The target is a bacterial ribosomal subunit interface protein.

Target sequence: MQIQIRTDHNIEGHEALADWVSSVIKDALSRVSDRITSVDVHLSNQNSDHHEDGNDSMRCMIEARLEGHQPLAVTDQSATLNQSVDGAVEKLTHLIDHTLGRLEHQANHRTDPPLSRSS

Starting nanobody, numbered sequentially along the chain: EVQLVESGGGLVQPGRSLTLSCAASGFFESPPMDTWYRQAPGKQRELVAFIFDHRIKYADSVKGRFTISRDNAKNSIYLQMNSLRPEDTALYYCAAILFKPGRGRKFKYYWGQGTQVTVSS

A model of the two together, with the target as the first chain:
């Protein structure tokens, strides 16, 4: 499972932050990591767009690529960076679990595998 | 403004232990990433360890020998350094990184002045 973190240009300390985000994702997706080929994370600071105190100042977007499936994507905005990452990871985990459950159900549901075992 | 002050450096023999401390003079507006960096003479500064949102990471060169911890009651972070080697000789810095900056749309860094660790016979 390849993890790539991108930030906007106004975020210094990118290396330590990337290591932290990678650890959150690796732990959260460890159970299904063999089904995931890549994870792309984009972090952005939204404070420039919220001159008045809005509650959503950090945005995290995560895109996960599953083998043999279209990419899955989620977003979360929160007051702090860690909250936005945790929220997006939670949404991603639920979306992955739902997607894998649906695919396994389709694979098992009365669609017999090819007759290769009958020989 | 919050200031970070490191302590606990010194001269020690190889194989011995030291504990570095980093005390903050106040509280940050949001939980920071707490980090230890080090810089040896003539080398680039390197990340040693961080703790953020209850997650901890170490550089490969120190993993298993160093332990970072946080004491919220003392508003301090620590670096326990065991089995010290001559290559651990460096100026050690603590830093706090806020990812929700106030003004200027940049993350805010707070740096200590550093504490020297020298490991030699």
């Amino acid at each position: 499972m390849q993890i790539q973190i991108r930030t906007d240009h106004n975020i210094e300390g990118h290396e330590a932050l990337a290591d932290w985000v990678s650890s959150v994702i690796k732990d959260a997706l460890s159970r299904v990591s063999d089904r995931i080929t890549s994870v792309d994370v984009h972090l952005s600071n939204q404070n420039s767009d919220h001159h008045e105190d809005g509650n959503d100042s950090m945005r995290c977007m995560i895109e996960a690529r599953l083998e043999g499936h279209q990419p899955l994507a989620v977003t979360d905005q929160s007051a702090t960076l860690n909250q936005s990452v945790d929220g997006a990871v939670e949404k991603l985990t639920h979306l992955i679990d739902h997607t894998l459950g649906r695919l396994e159900h389709q694979a098992n549901h009365r669609t017999d595998p090819p007759l290769s075992r009958s020989s | 403004e919050v200031q970070l002050v490191e302590s606990g450096g010194g001269l020690v023999q190889p194989g011995r232990s030291l504990t570095l401390s980093c005390a903050a003079s106040g509280f940050f507006e949001s939980p920071p990433m707490d980090t230890w960096y080090r810089q040896a003479p003539g080398k680039q500064r390197e990340l040693v360890a961080f703790i953020f949102d209850h997650r901890i990471k170490y550089a490969d060169s120190v993993k298993g020998r160093f332990t970072i911890s946080r004491d919220n009651a003392k508003n301090s972070i620590y670096l326990q350094m065991n089995s010290l080697r001559p290559e651990d000789t460096a100026l050690y810095y603590c830093a706090a990184i806020l990812f929700k900056p106030g003004r200027g749309r940049k993350f805010k860094y707070y740096w200590g002045q550093g504490t020297q660790v020298t490991v030699s016979s």

All structures and binding outcomes here are computed predictions, and none has been measured experimentally.

The first variant makes three edits to the nanobody, D53→F and R55→G in CDR2 and F99→Y in CDR3, and comes out far behind the starting design in the prediction. Originally, D53 hydrogen-bonds to target N82, R55 lies against target W20 and V24 with a salt bridge to D27, and F99 rests on target L17 and L81. The variant has no reliable pose. Losing the arginine side chain is a plausible cost, though the edits cannot be separated. The starting design remains the template, the best design so far, to which new edits are made.

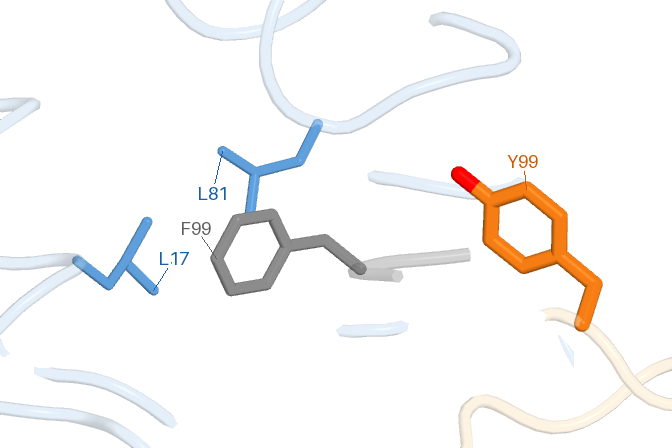
F99→Y is laid onto the template's pose near target L17 and L81, with the old side chain gray, the new one orange and target residues blue. These views use one predicted model apiece and draw its polar contacts as dashes; the text counts only contacts that most of the models share.

F52→W, alone in CDR2, comes out behind. The template's phenylalanine sits against target W20 and N82, whereas the tryptophan version cannot be placed with confidence. The larger indole may fit poorly against these helical residues.

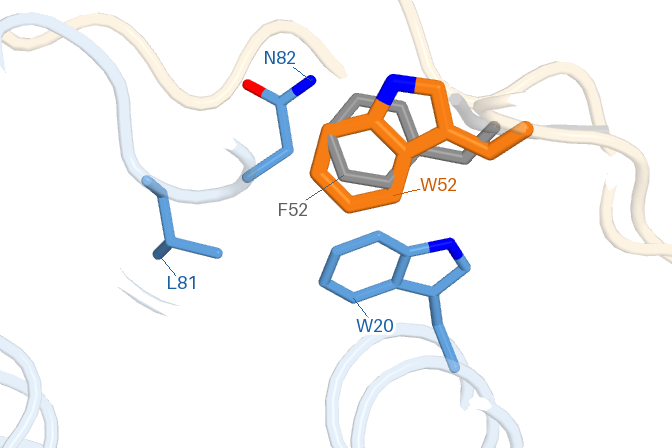
F52→W is shown with target W20, L81 and N82.

Pairing R103→S with F107→Y in CDR3 puts the design far behind. R103 has no consistent partner, while F107 occupies a hydrophobic patch formed by target I11, M58 and L81. A hydroxyl could be awkward there with this version of the loop, but the pose is uncertain and the serine may also matter.

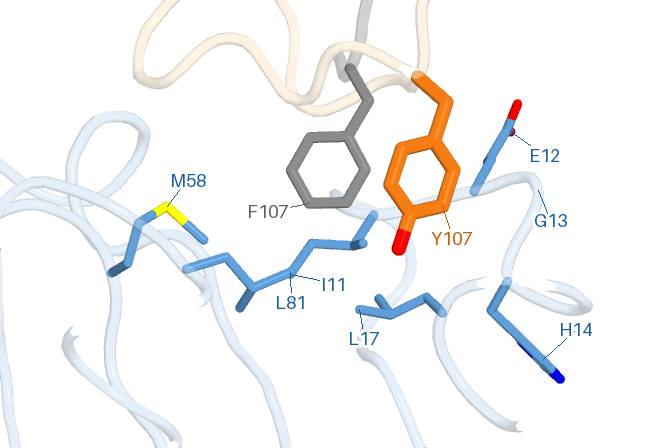
F107→Y appears among target I11, E12, G13, H14, L17, M58 and L81.

With F52→L, K100→L and R105→Q, the prediction falls behind the template. In CDR3, K100 only grazes target S57 and A79, and R105 holds no lasting contact. That makes the loss of the F52 ring beside target W20 the natural suspect, although there is no dependable pose to check this against.

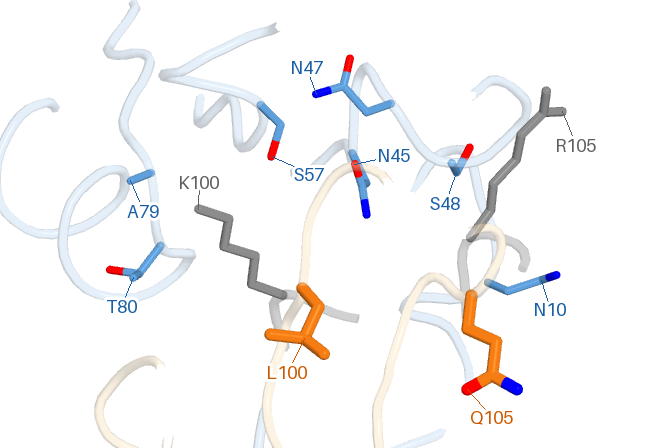
R105→Q and K100→L are drawn with target N10, N45, N47, S48, S57, A79 and T80.

A variant touching all three loops, P32→A, F52→H and Y109→F, comes out far behind. P32 has no regular contact to lose. Histidine, however, puts a smaller, more polar ring where F52 meets target W20, and phenylalanine lacks the hydroxyl that Y109 offers to the backbone of target E12 and G13. No clear pose emerges, and the blame cannot be divided.

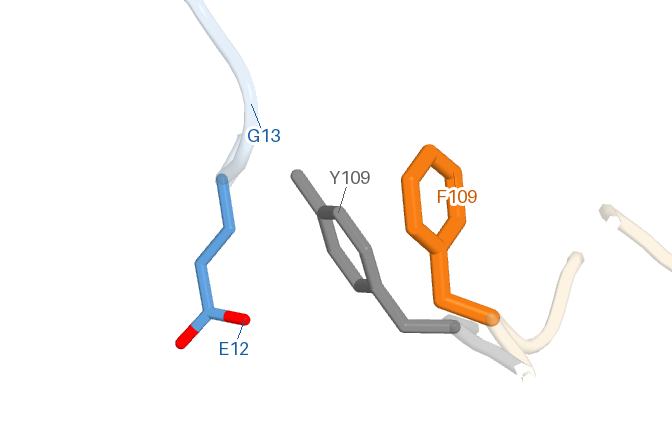
Y109→F is overlaid on the template's pose beside target E12 and G13.

G102→Y, K106→L and F107→Y together come out ahead in the prediction. Binder position 102 has no stable contact before or after. K106 merely brushes target N10, but L106 settles against target T7, L43, S44, N45, M58 and L81. Y107 keeps target I11, trades M58 and L81 for E12 and L17, and hydrogen-bonds to the backbone of E12 and H14. The leucine seems to take over the hydrophobic patch while the tyrosine finds polar partners, which could explain why F107→Y fares differently here. All three edits enter the template.

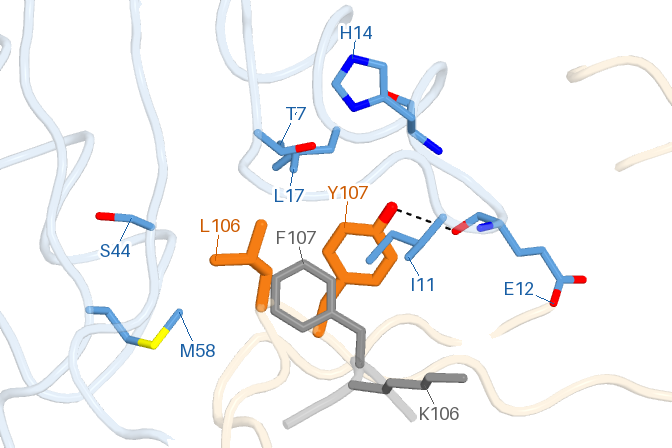
F107→Y and K106→L are shown with target T7, I11, E12, H14, L17, S44 and M58.

Against this new template, F52→S with Y107→R lands far behind. Two aromatic rings go at once, one from target W20 and N82 and the other from target I11, E12 and L17, and the nanobody loses its defined placement. Presumably a small polar residue and a flexible charged one replace that packing poorly.

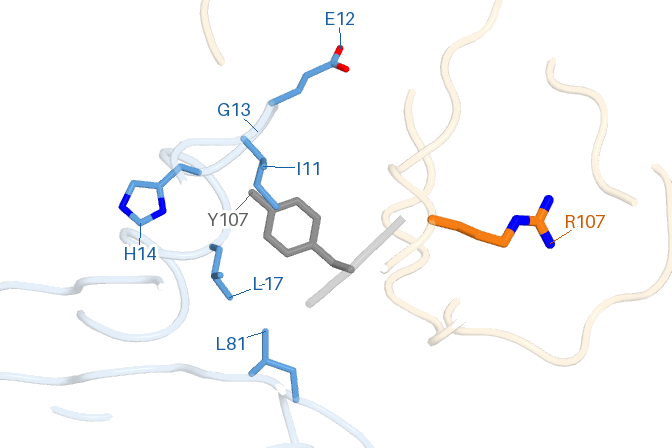
Y107→R is laid onto the template's pose among target I11, E12, G13, H14, L17 and L81.

The combination D53→E, P101→H and Y107→R also comes out far behind. Glutamate preserves the negative charge that D53 holds near target D86, histidine replaces a proline resting on target M58, and arginine again removes the tyrosine ring. The pose is unreliable. The shared Y107→R is suggestive, but neither variant isolates it.

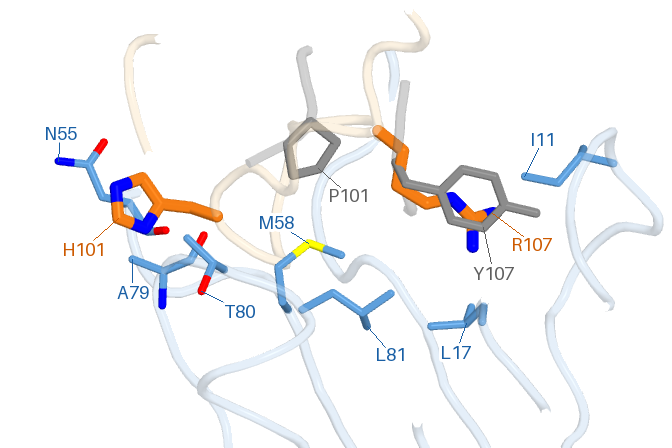
Y107→R and P101→H are superposed on the template's pose with target I11, L17, N55, M58, A79, T80 and L81.

G104→Y plus Y107→H leaves the design behind the template. G104 skims target N45 and N47, and its replacement finds no firm partner. H107 retains target I11 but loses the packing on E12 and L17 and the backbone hydrogen bonds, perhaps because it is too short to span the site. A new contact between binder P101 and target S57 apparently does not compensate.

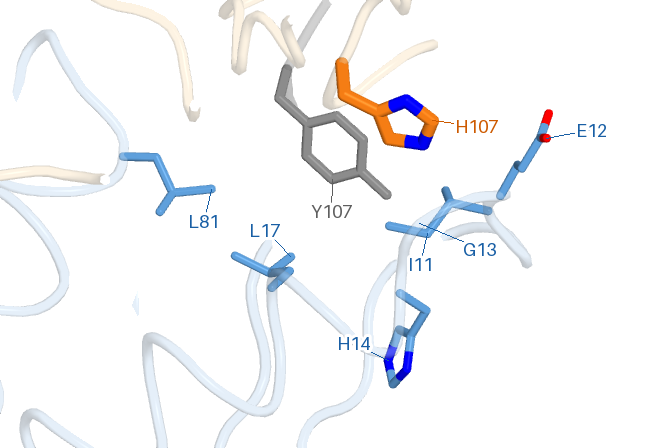
Y107→H is shown beside target I11, E12, G13, H14, L17 and L81.

The single CDR1 edit M33→L comes out behind. Leucine touches target A16 and W20 just as methionine does, but the binder's framework L47 loses its contact with A16. The branched side chain may subtly change how the nanobody sits on this helix.

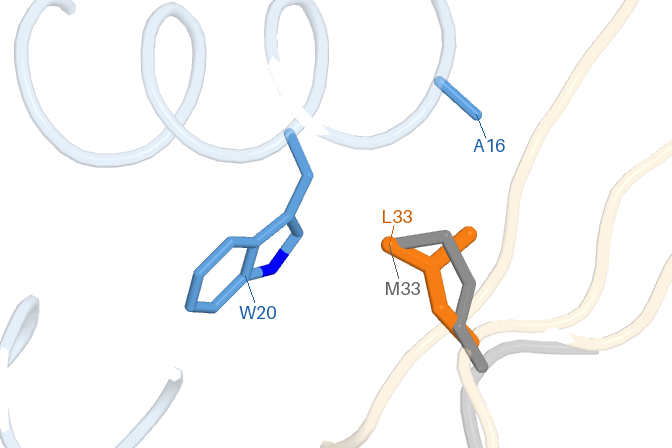
M33→L is drawn against target A16 and W20.

P101→L, also on its own, ends up behind in the prediction. The proline lies on target M58, whereas leucine meets target N45 instead. Exchanging a hydrophobic partner for a polar one may be the cost, as may losing proline's restraint on the CDR3 backbone.

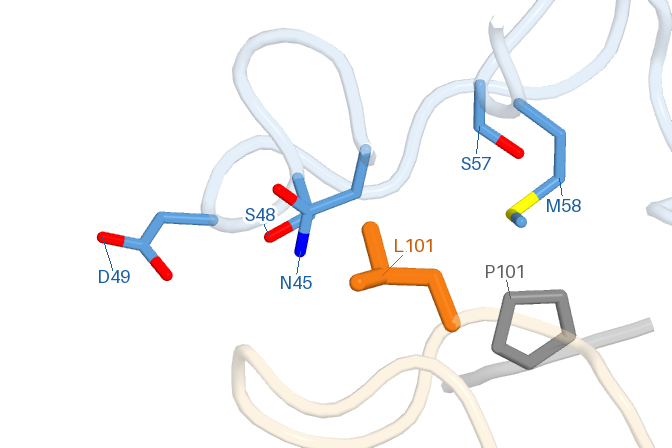
P101→L appears with target N45, S48, D49, S57 and M58.

With Y109→M alone, the variant comes out far ahead. Methionine keeps the packing on target E12 and G13 while giving up tyrosine's hydrogen bond to the G13 backbone, and elsewhere binder R55 gains a hydrogen bond to target S23. A flexible side chain may follow this target loop more comfortably, but the contacts do not explain so large a gain. M109 joins the template.

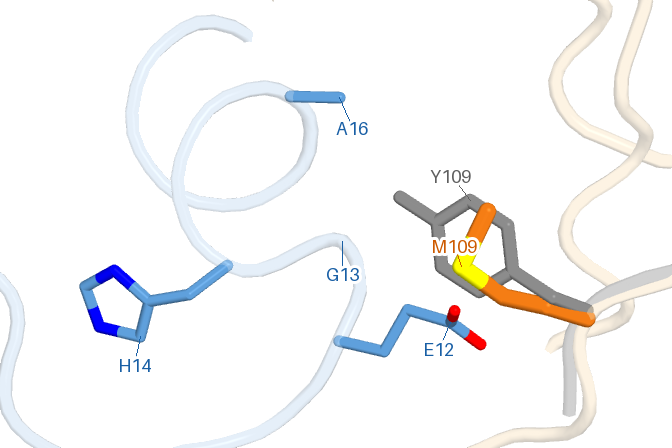
Y109→M is shown with target E12, G13, H14 and A16.

F52→H, D53→R and R105→P bring the design out far behind the updated template. H52 keeps target W20 but loses N82. R53 removes the like-charge pairing with target D86 yet hardly reaches it, and P105 preserves a backbone hydrogen bond to target N45. Binder F99 and K100 pick up target W20 and T80 respectively, but binder L47 leaves target E15, and binder R55 loses its W20 packing and the new S23 bond. The disturbance around CDR2 probably outweighs any electrostatic relief.

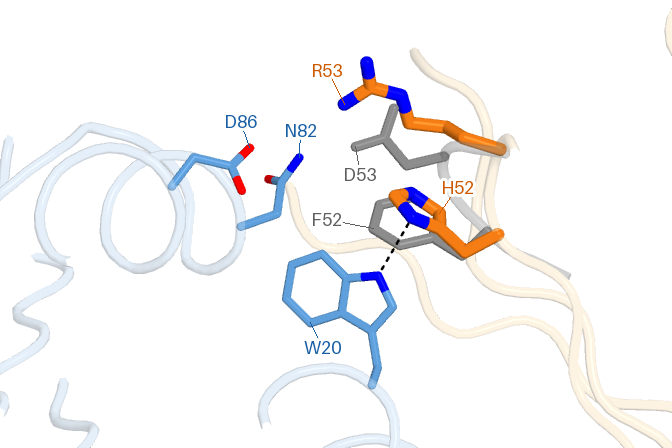
F52→H and D53→R are drawn with target W20, N82 and D86.

The prediction places T35→D, F50→Y and F52→I far behind as well. In the template, T35 lightly touches target A16, F50 covers target D19 and W20, and F52 meets W20 and N82. The variant has no trustworthy pose. A new acid near a helix bearing E15 and D19 could hurt, as could the changes to either ring.

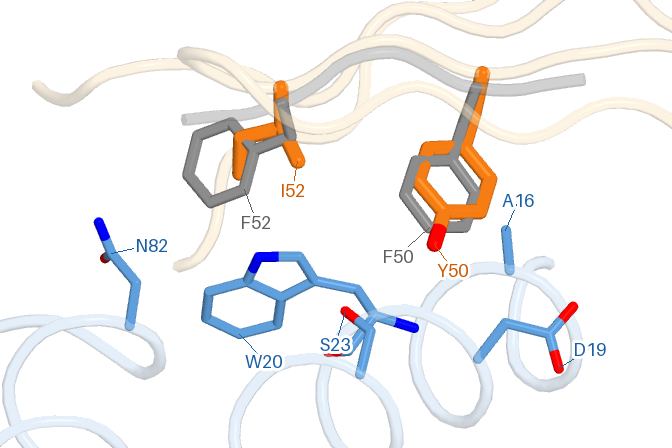
F50→Y and F52→I appear beside target A16, D19, W20, S23 and N82.

F50→L combined with F52→Y comes out ahead. The smaller L50 leaves target D19 and W20 for A16. Y52 keeps a six-membered ring against target W20 and N82 and adds a hydrogen bond to N82, while binder L106 loses touch with target M58. The added bond is an attractive explanation, but the leucine may contribute too. Both edits are carried into the template.

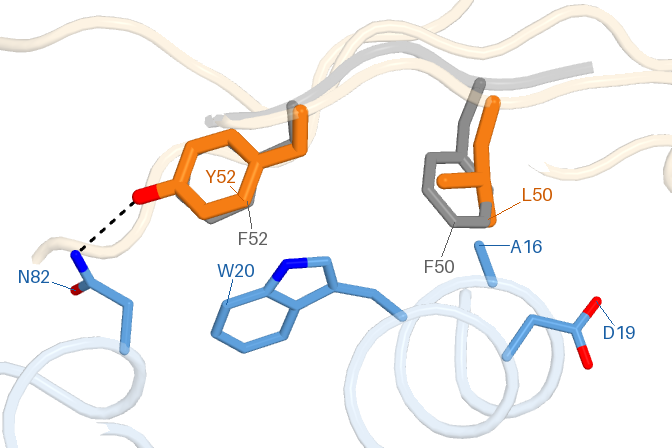
F50→L and F52→Y are shown with target A16, D19, W20 and N82.

R103→Y with Y107→H falls far behind. R103 has no fixed partner, and Y103 only glances off target D49 and E52. H107 holds target I11 and the E12 backbone hydrogen bond but gives up packing on E12, L17 and L81. Elsewhere, binder F99 loses target L17 and gains a backbone hydrogen bond with L81, binder L106 regains target M58, and binder D53 is no longer close to target D86. Since the E12 bond survives, the lost packing looks the likelier cause, and the template stays unchanged.

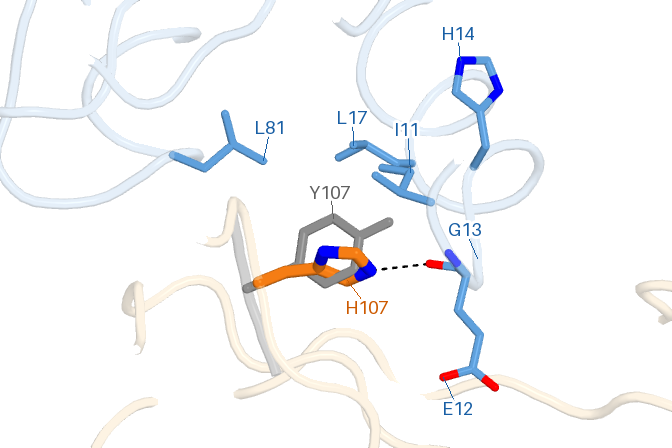
Y107→H is drawn among target I11, E12, G13, H14, L17 and L81.

The best design overall carries F50→L, F52→Y, G102→Y, K106→L, F107→Y and Y109→M. It comes out far ahead of the start in the prediction, with a confidently modelled interface.

Final sequence: EVQLVESGGGLVQPGRSLTLSCAASGFFESPPMDTWYRQAPGKQRELVALIYDHRIKYADSVKGRFTISRDNAKNSIYLQMNSLRPEDTALYYCAAILFKPYRGRLYKMYWGQGTQVTVSS

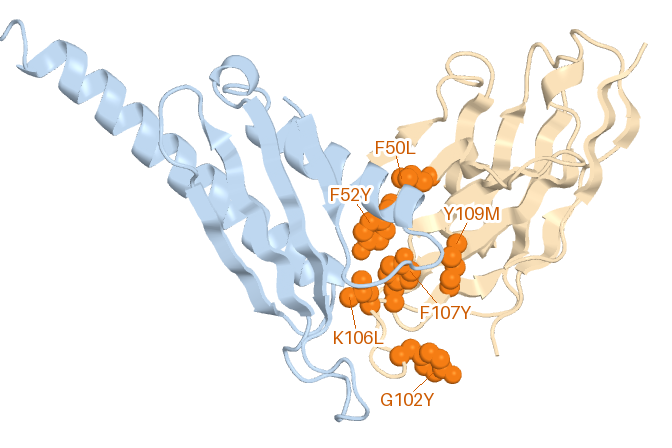
The final complex has the target in pale blue and the binder in pale orange, with side chains that differ from the start as orange spheres.

The predictions favor a binder that surrounds target W20 with nonpolar surface and meets the polar residues around it. Binder position 52 does best with a six-membered aromatic ring, especially tyrosine bonded to target N82 and accompanied by leucine at 50, and position 33 prefers methionine to leucine. Binder R55 and K57 supply positive charges for target D27 and D19, although neither is tested alone.

In CDR3, the favored arrangement has F99 on target L17 and L81, proline at 101 on target M58, and leucine at 106 paired with tyrosine at 107, which spans target I11, L17 and L81 while bonding to the E12 backbone. Methionine at 109, against target E12 and G13, gives the clearest gain from a single edit. The predictions argue against tryptophan at 52 and leucine at 101. With the caution due to combined edits, they also disfavor histidine, serine or aliphatic residues at 52, and histidine or arginine at 107.